Interviewer: The target is an esterase from Actinomycetota.

Target sequence: MERVAEADWRHLPRADGDWQDVRLPAPVLRVELTARVWSPAVPTDRVLVAHDGPDYDQHAFLGQFVAAMVAAGRVEPFRLVLLPAGDRLEWYAANPAYAKALTAEILPRVADDRPVVGIGASLGALAMLHAQRHDPTRFAGLFLQSGSFFQHRYDSQESGFARYQRIIRFVSAVRRASSGPAVPAVLTCGTVEENLANNRSMADALRGQGYDVAFAENREGHNWTNWRDALDPHLTTLLRRVWS

Starting minibinder: RRRRRRRRAAYREFQFNFELFMFRIKRILKKLARKLSKRGDDRAGPVRRLLNRVQRLMWIVDLIFAALE

Predicted complex (target, then binder):
């Protein structure tokens, strides 16, 4: 369906705000990360935290999206935290040390005691769900695009992928649970993505556990163009739901 | 503005058709690699390397189209 050009957030004015590099010691991981943080002019304790932050901004224009939504008054003012991926394959593949570092060391420094909305794509989406299951008190919502929710049933061809078994164990544990620490969640996935069945299955599992899940499919592949174009209305709707 | 939007729509449809074609190729190659691996056939390695090249091409094309917008 063709969109009206004036509704395209890529062409909307952007709210004034400041970018800041924030140093984030993560002793559990034996590293120090530097996140880029955007803050609107109006003080706020609302925080959106992005896995693959630099790529989300560079290739999906996440910073522009946030500034446009704030300027248009579509979402109450919020801060954007762009987390670098670091040791991506190791950390994002359902790594308990990463989940502990994120929830106990990183999130408190960028959001104090306030729960955040987490956003991620592919392995980054898996890692957000993993962290939310690890410490549900740190999350107010999840936006999970094309998540790498591997199941042995669908993904035996991935058995050579580093940490495949760790991912399988986590996804199986989520799917077997009779209940879960529910939050509002949006999942998106393109119809020509290899993980479409995985995302349908995860959406169903989370719904069955009480999460308030909206699941969107679109005619797209596993790429940043897909993830960019799904931000509005889907992320917009989630943020309005969580922060209204 | 209308002509620009029609040009973007054409790019997006071409990108989708490219993604669909390459997705189908990837599925064939993944099935082949799995079959060869089950047999212990060392040709599974070269097939997986071809899969990596296909994925890299798809990623480059996505970045190109994102830059054109």

Designer: All structures and binding effects here are computed, not measured.

Interviewer: The first candidate puts leucine in place of Arg5, tryptophan in place of Leu20, isoleucine in place of Phe23 and tryptophan in place of Ala66. Leu20 and Phe23 rest on the target's Val192, Phe23 also on Glu193 and Glu194; Ala66 grazes the target and Arg5 is free. Is predicted binding worse than the start?

Designer: Yes, worse, with no reliable placement. The tryptophans may crowd the interface, but no replacement is isolated.

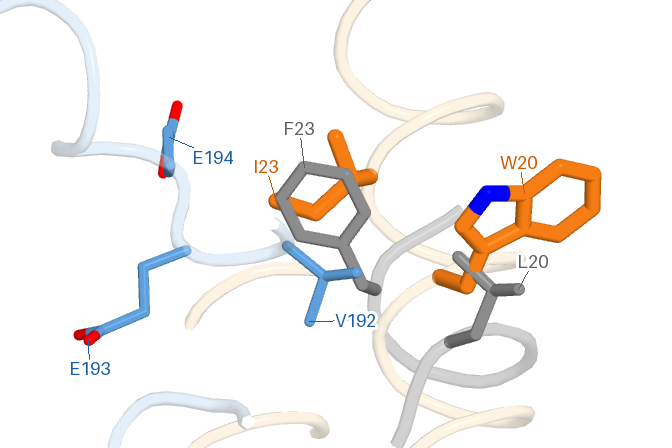
Isoleucine 23 and tryptophan 20 near the target's Val192, Glu193 and Glu194, with old side chains gray, new ones orange and target residues blue. In every panel, a dashed line is a polar contact in that particular model; the description keeps to bonds found in a majority of the models.

Interviewer: Does asparagine in place of Glu19, which hydrogen-bonds to the target's Asn223, tighten or loosen the modelled complex?

Designer: It tightens it, making this the current lead. Asn19 only brushes the target, while the binder's Trp59 gains the target's Trp227. Shedding charge near an acidic surface may help.

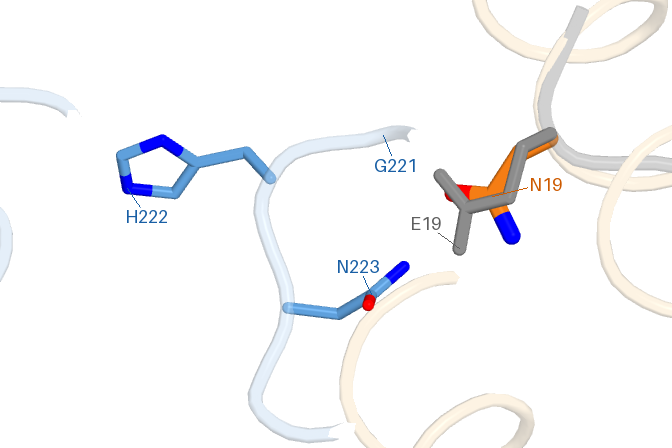
Asparagine 19 near the target's Gly221, His222 and Asn223.

Interviewer: Phe16, in the first helix, lies against the target's Val192, Arg219 and Glu220. Is isoleucine in its place a predicted improvement?

Designer: No, a step backward. Ile16 meets the target's Arg3 and Arg219 but loses the other two, and the binder's Gln15 and Phe23 lose contacts. The ring probably spans this patch better.

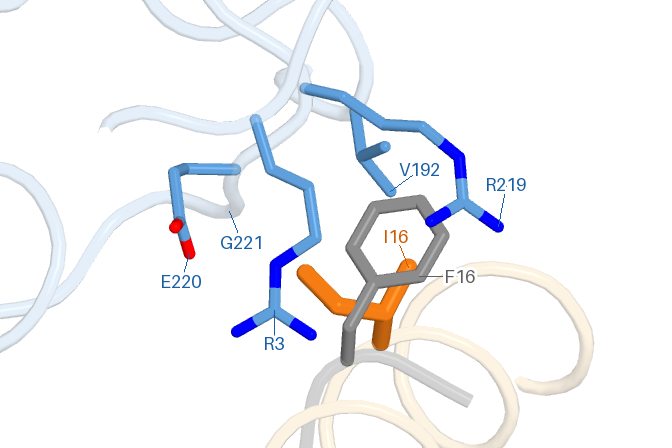
Isoleucine 16 with the target's Val192, Arg219 and Glu220.

Interviewer: Categorise aspartate in place of Glu13, arginine in place of Gln15, glutamine in place of Arg34 and threonine in place of Glu69. The originals respectively pair with the target's Arg219, hydrogen-bond to Thr225, graze Gln157, and pair with Arg10 and Arg228.

Designer: Affinity-reducing, as predicted. Arg15 gains salt bridges but approaches the target's Arg228, Thr69 cannot form salt bridges, and the binder shifts. The cause remains unresolved.

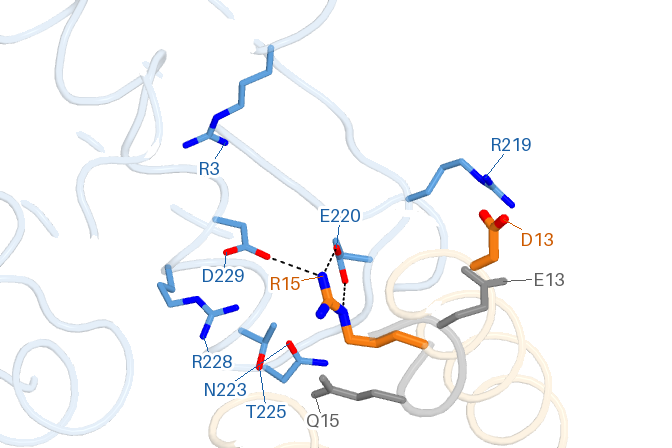
Arginine 15 and aspartate 13 near the target's Arg219, Glu220, Arg228 and Asp229.

Interviewer: Asp62, in the second helix, contacts and hydrogen-bonds to the target's Asn223. Is asparagine in its place predicted to bind worse?

Designer: No, better, and it is kept. The contacts persist, so losing the negative charge while retaining the shape probably helps.

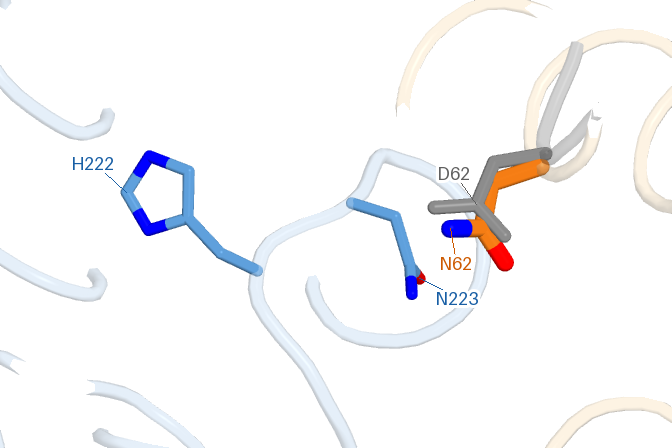
Asparagine 62 beside the target's His222 and Asn223.

Interviewer: Next come glutamate in place of Gln15, tyrosine in place of Phe23, arginine in place of Lys30 and glycine in place of Asn62. The originals contact the target's Thr225, Val192 through Glu194, Gln157 and Glu194, and Asn223, respectively. Is the modelled complex tighter or looser?

Designer: Much looser. Glu15 stops packing against Thr225, Tyr23 loses Val192, and Gly62 gives up its hydrogen bond. Any could contribute.

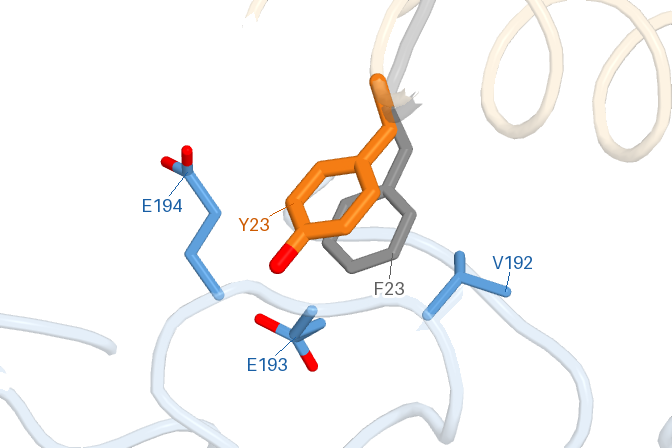
Tyrosine 23 by the target's Val192, Glu193 and Glu194.

Interviewer: In the current lead, Phe16 covers the target's Val192 and Arg219. Is isoleucine in its place a predicted improvement here?

Designer: No, a step backward. Only Arg219 remains, again suggesting insufficient reach.

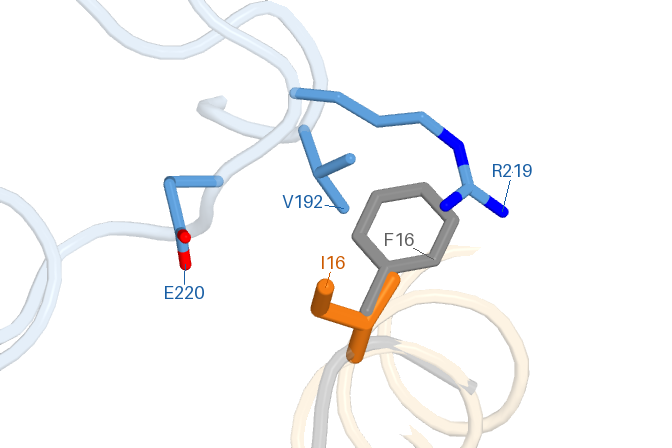
Isoleucine 16 near the target's Val192, Arg219 and Glu220.

Interviewer: Categorise alanine in place of Arg7, arginine in place of Lys30, arginine in place of Ser37 and lysine in place of Arg48. Only Lys30 has steady contacts, with the target's Gln157 and Glu194.

Designer: Affinity-enhancing in the model, and all four carry forward. Arg30 retains the Glu194 salt bridge and the others stay free, so contacts don't explain the gain.

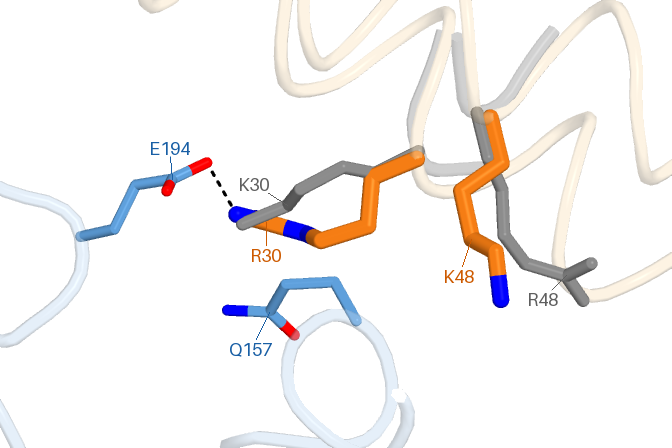
Arginine 30 and lysine 48, with the target's Gln157 and Glu194.

Interviewer: Is leucine in place of Phe16, now against the target's Val192, Arg219 and Glu220, predicted to bind worse?

Designer: Yes, far worse. Leu16 keeps only Arg219. Hydrophobicity alone apparently cannot replace the broad ring.

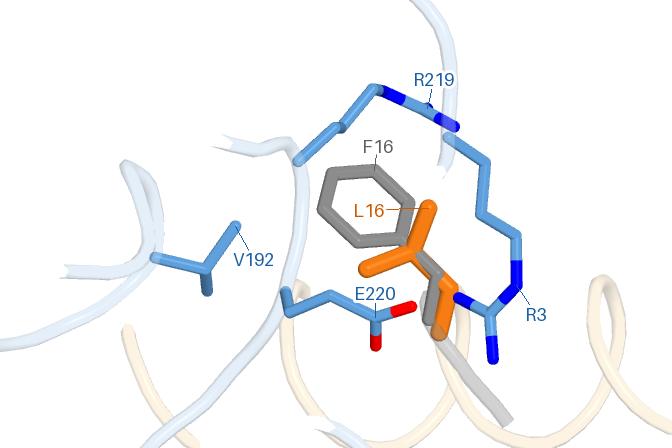
Leucine 16 with the target's Val192, Arg219 and Glu220.

Interviewer: Consider aspartate in place of Asn19, tyrosine in place of Phe23, valine in place of Ala33 and glycine in place of Asn62. Asn19 grazes the target's Asn223, Asn62 bonds to it, Phe23 covers Val192 through Glu194, and Ala33 is free. Does the modelled complex tighten or loosen?

Designer: It loosens. Despite new contacts with the target's Gln157, Gly62 loses Asn223 and Asp19 brings negative charge near Glu220, both plausible costs.

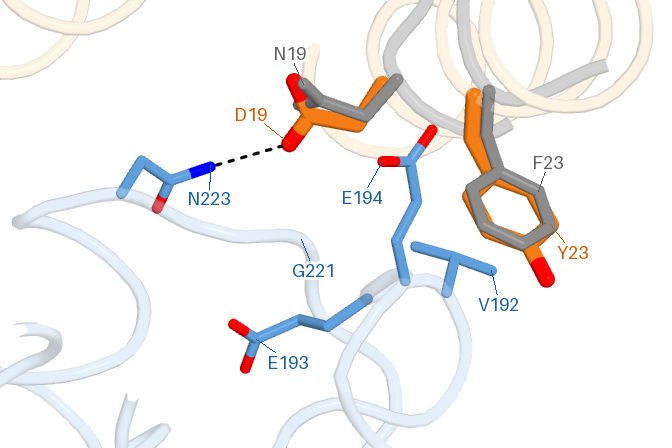
Tyrosine 23 and aspartate 19 near the target's Val192, Glu194 and Asn223.

Interviewer: Is arginine in place of Asn62, the partner of the target's Asn223, a predicted improvement?

Designer: No, a large step backward, without a dependable binding arrangement. Arginine may be too long here.

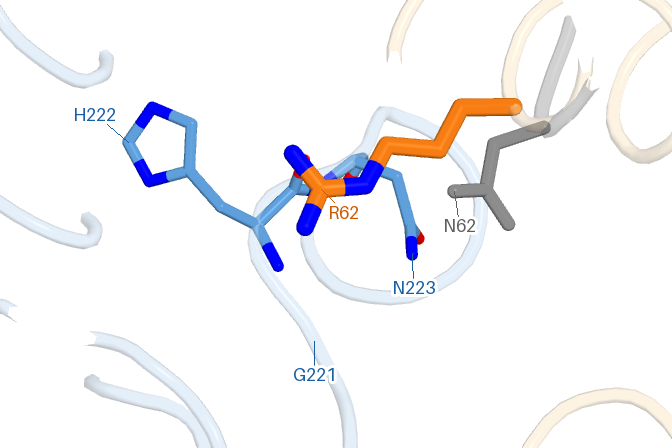
Arginine 62, laid onto the earlier design's pose, by the target's Gly221, His222 and Asn223.

Interviewer: Categorise isoleucine in place of Phe16, isoleucine in place of Leu20, alanine in place of Lys26 and histidine in place of Glu69. Phe16 covers its usual patch, Leu20 skims the target's Val192, and Lys26 and Glu69 pair with its Glu194 and Arg228.

Designer: The prediction is affinity-reducing. Both salt bridges vanish and Ile16 makes only glancing contact, apparently outweighing gains elsewhere.

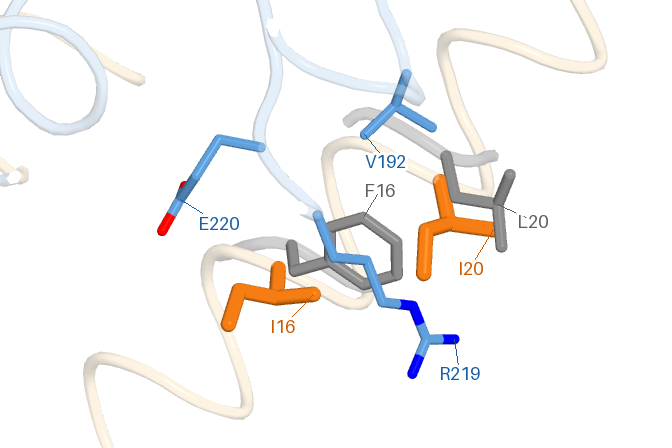
Isoleucines 16 and 20 near the target's Val192, Arg219 and Glu220.

Interviewer: Leu63 leans on the target's His59. Is lysine in its place worse for predicted binding?

Designer: Yes, far worse. Lys63 still touches His59, so contacts alone don't explain it; partly burying a charge may be costly.

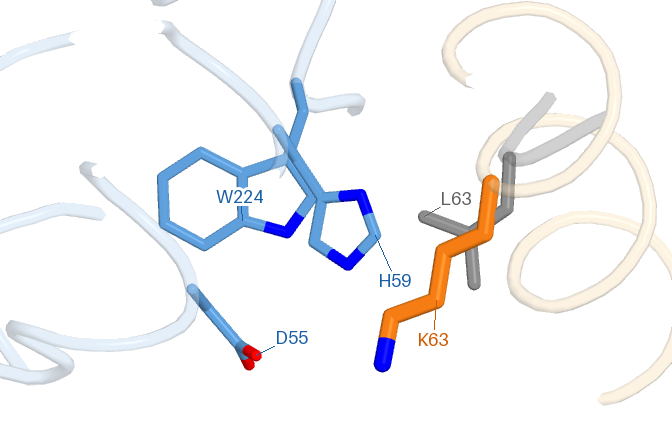
Lysine 63 among the target's Asp55, His59 and Trp224.

Interviewer: Take lysine in place of Arg12, leucine in place of Asn19, tryptophan in place of Phe23 and histidine in place of Arg30. Arg12 touches the target's Thr225 and pairs with Glu220 and Asp229, Asn19 brushes Asn223, Phe23 covers Val192 through Glu194, and Arg30 pairs with Glu194. Tighter or looser in the model?

Designer: Much looser. Lys12 keeps its salt bridges, but it and Gln15 lose Thr225. Trp23 retains only Val192, and His30 forfeits its salt bridge. The losses may add up.

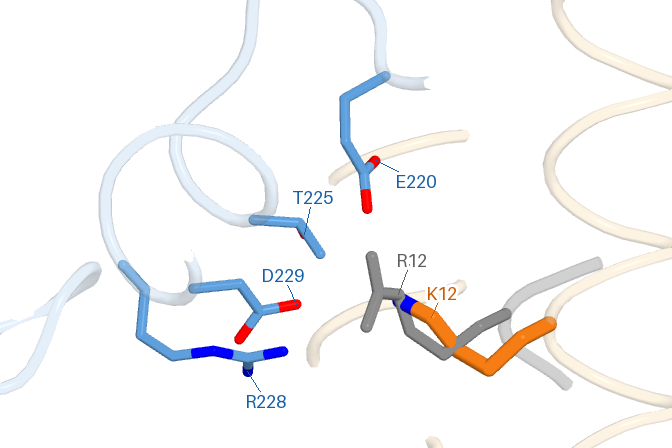
Lysine 12 with the target's Glu220, Thr225, Arg228 and Asp229.

Interviewer: Is methionine in place of the terminal Glu69, paired with the target's Arg228, a predicted improvement?

Designer: No, a step backward. A backbone hydrogen bond to the target's Arg10 seemingly cannot make up for the missing charge pair.

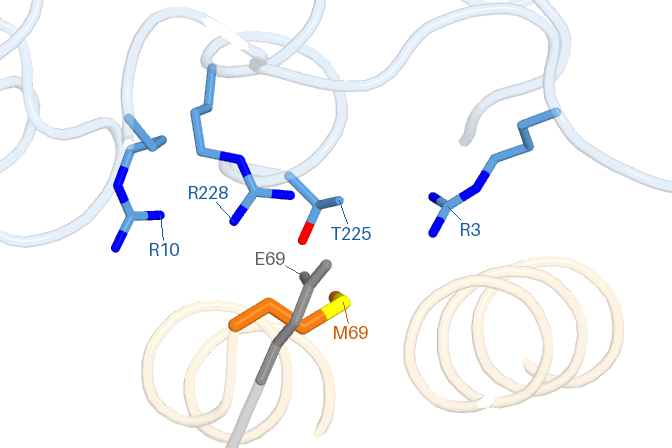
Methionine 69 near the target's Arg10 and Arg228.

Interviewer: Categorise glutamate in place of Asn62, phenylalanine in place of Leu63, serine in place of Ala66 and asparagine in place of Glu69. The originals meet the target's Asn223, His59, Thr225 (lightly) and Arg228, respectively.

Designer: Strongly affinity-reducing in the prediction, with no trustworthy placement. Three positions already shown to be sensitive change together, so none can be singled out.

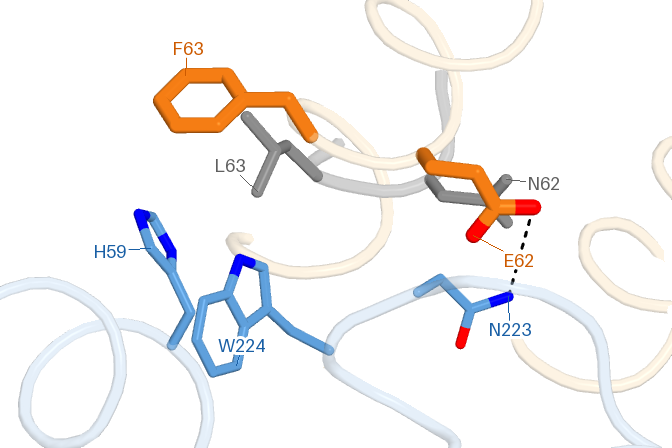
Glutamate 62 and phenylalanine 63 by the target's His59, Asn223 and Trp224.

Interviewer: What about arginine in place of Asn17, valine in place of Ala33, arginine in place of Lys38 and alanine in place of Gly45? None of the originals steadily touches the target. Is predicted binding worse?

Designer: No, better, and this becomes the current lead. Although Arg17 nears the target's like-charged Arg219, the binder's Arg30 and Arg34 gain hydrogen bonds to the target's Tyr154 backbone, and Arg34 to Gln157. Ala45 might also steady the second helix.

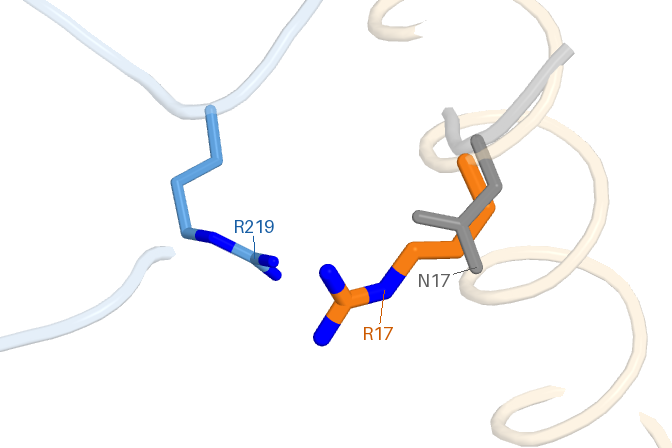
Arginine 17 near the target's Arg219.

Interviewer: Now leucine in place of Phe14, tryptophan in place of Phe23, glutamate in place of Arg27 and glutamate in place of Met58. Phe23 covers the target's Val192 through Glu194, Arg27 skims Glu194, and the others are free. Does the modelled complex tighten or loosen?

Designer: It tightens, and all four stay. Trp23 rests on Val192 and Glu193, and the binder's Val33 and Arg37 settle against the target's Gln157, though Asn62 loses its hydrogen bond. Trp23 also appeared in a losing candidate, so its contribution is uncertain.

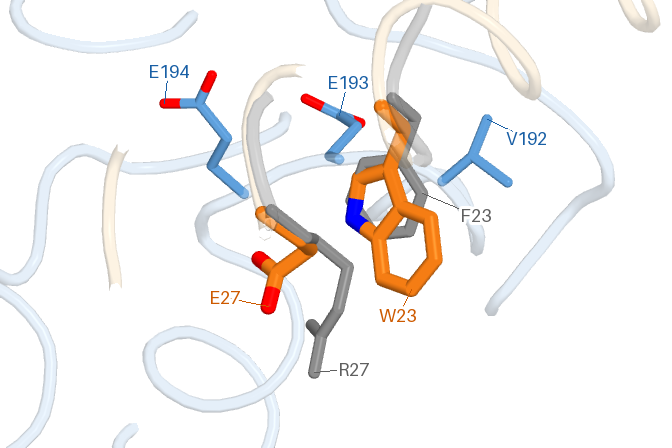
Tryptophan 23 and glutamate 27 near the target's Val192, Glu193 and Glu194.

Interviewer: Which design is best overall?

Designer: That one, predicted to bind far better than the start, with a confidently modelled interface.

Final sequence: RRRRRRARAAYRELQFRFNLFMWRIKEILRKLVRKLRRRGDDRAAPVKRLLNRVQRLEWIVNLIFAALE

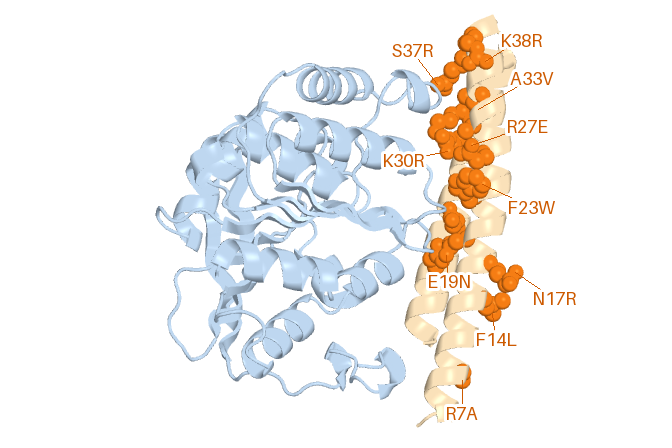
The final complex, target pale blue and binder pale orange, with changed side chains as orange spheres.

Interviewer: What does this target want from a binder?

Designer: The predictions favor phenylalanine at 16 against the target's Val192 and Arg219, neutral asparagines at 19 and 62 near its Gly221 and Asn223, leucine at 63 on its His59, and glutamate at 69 opposite its Arg228. Single replacements support each of these.

Less directly, they favor an aromatic ring at 23 over the target's Val192, Trp59 against its Trp224 and Trp227, and Gln15 on its Thr225. Basic residues suit the rest: Arg12 by the target's Glu220 and Asp229, positions 26 and 30 by its Glu194, and 34, 37 and 48 along its Gln157 loop.

They disfavor isoleucine or leucine at 16, acids at 19 or 62, arginine at 62, lysine at 63, and losing the charge at 69.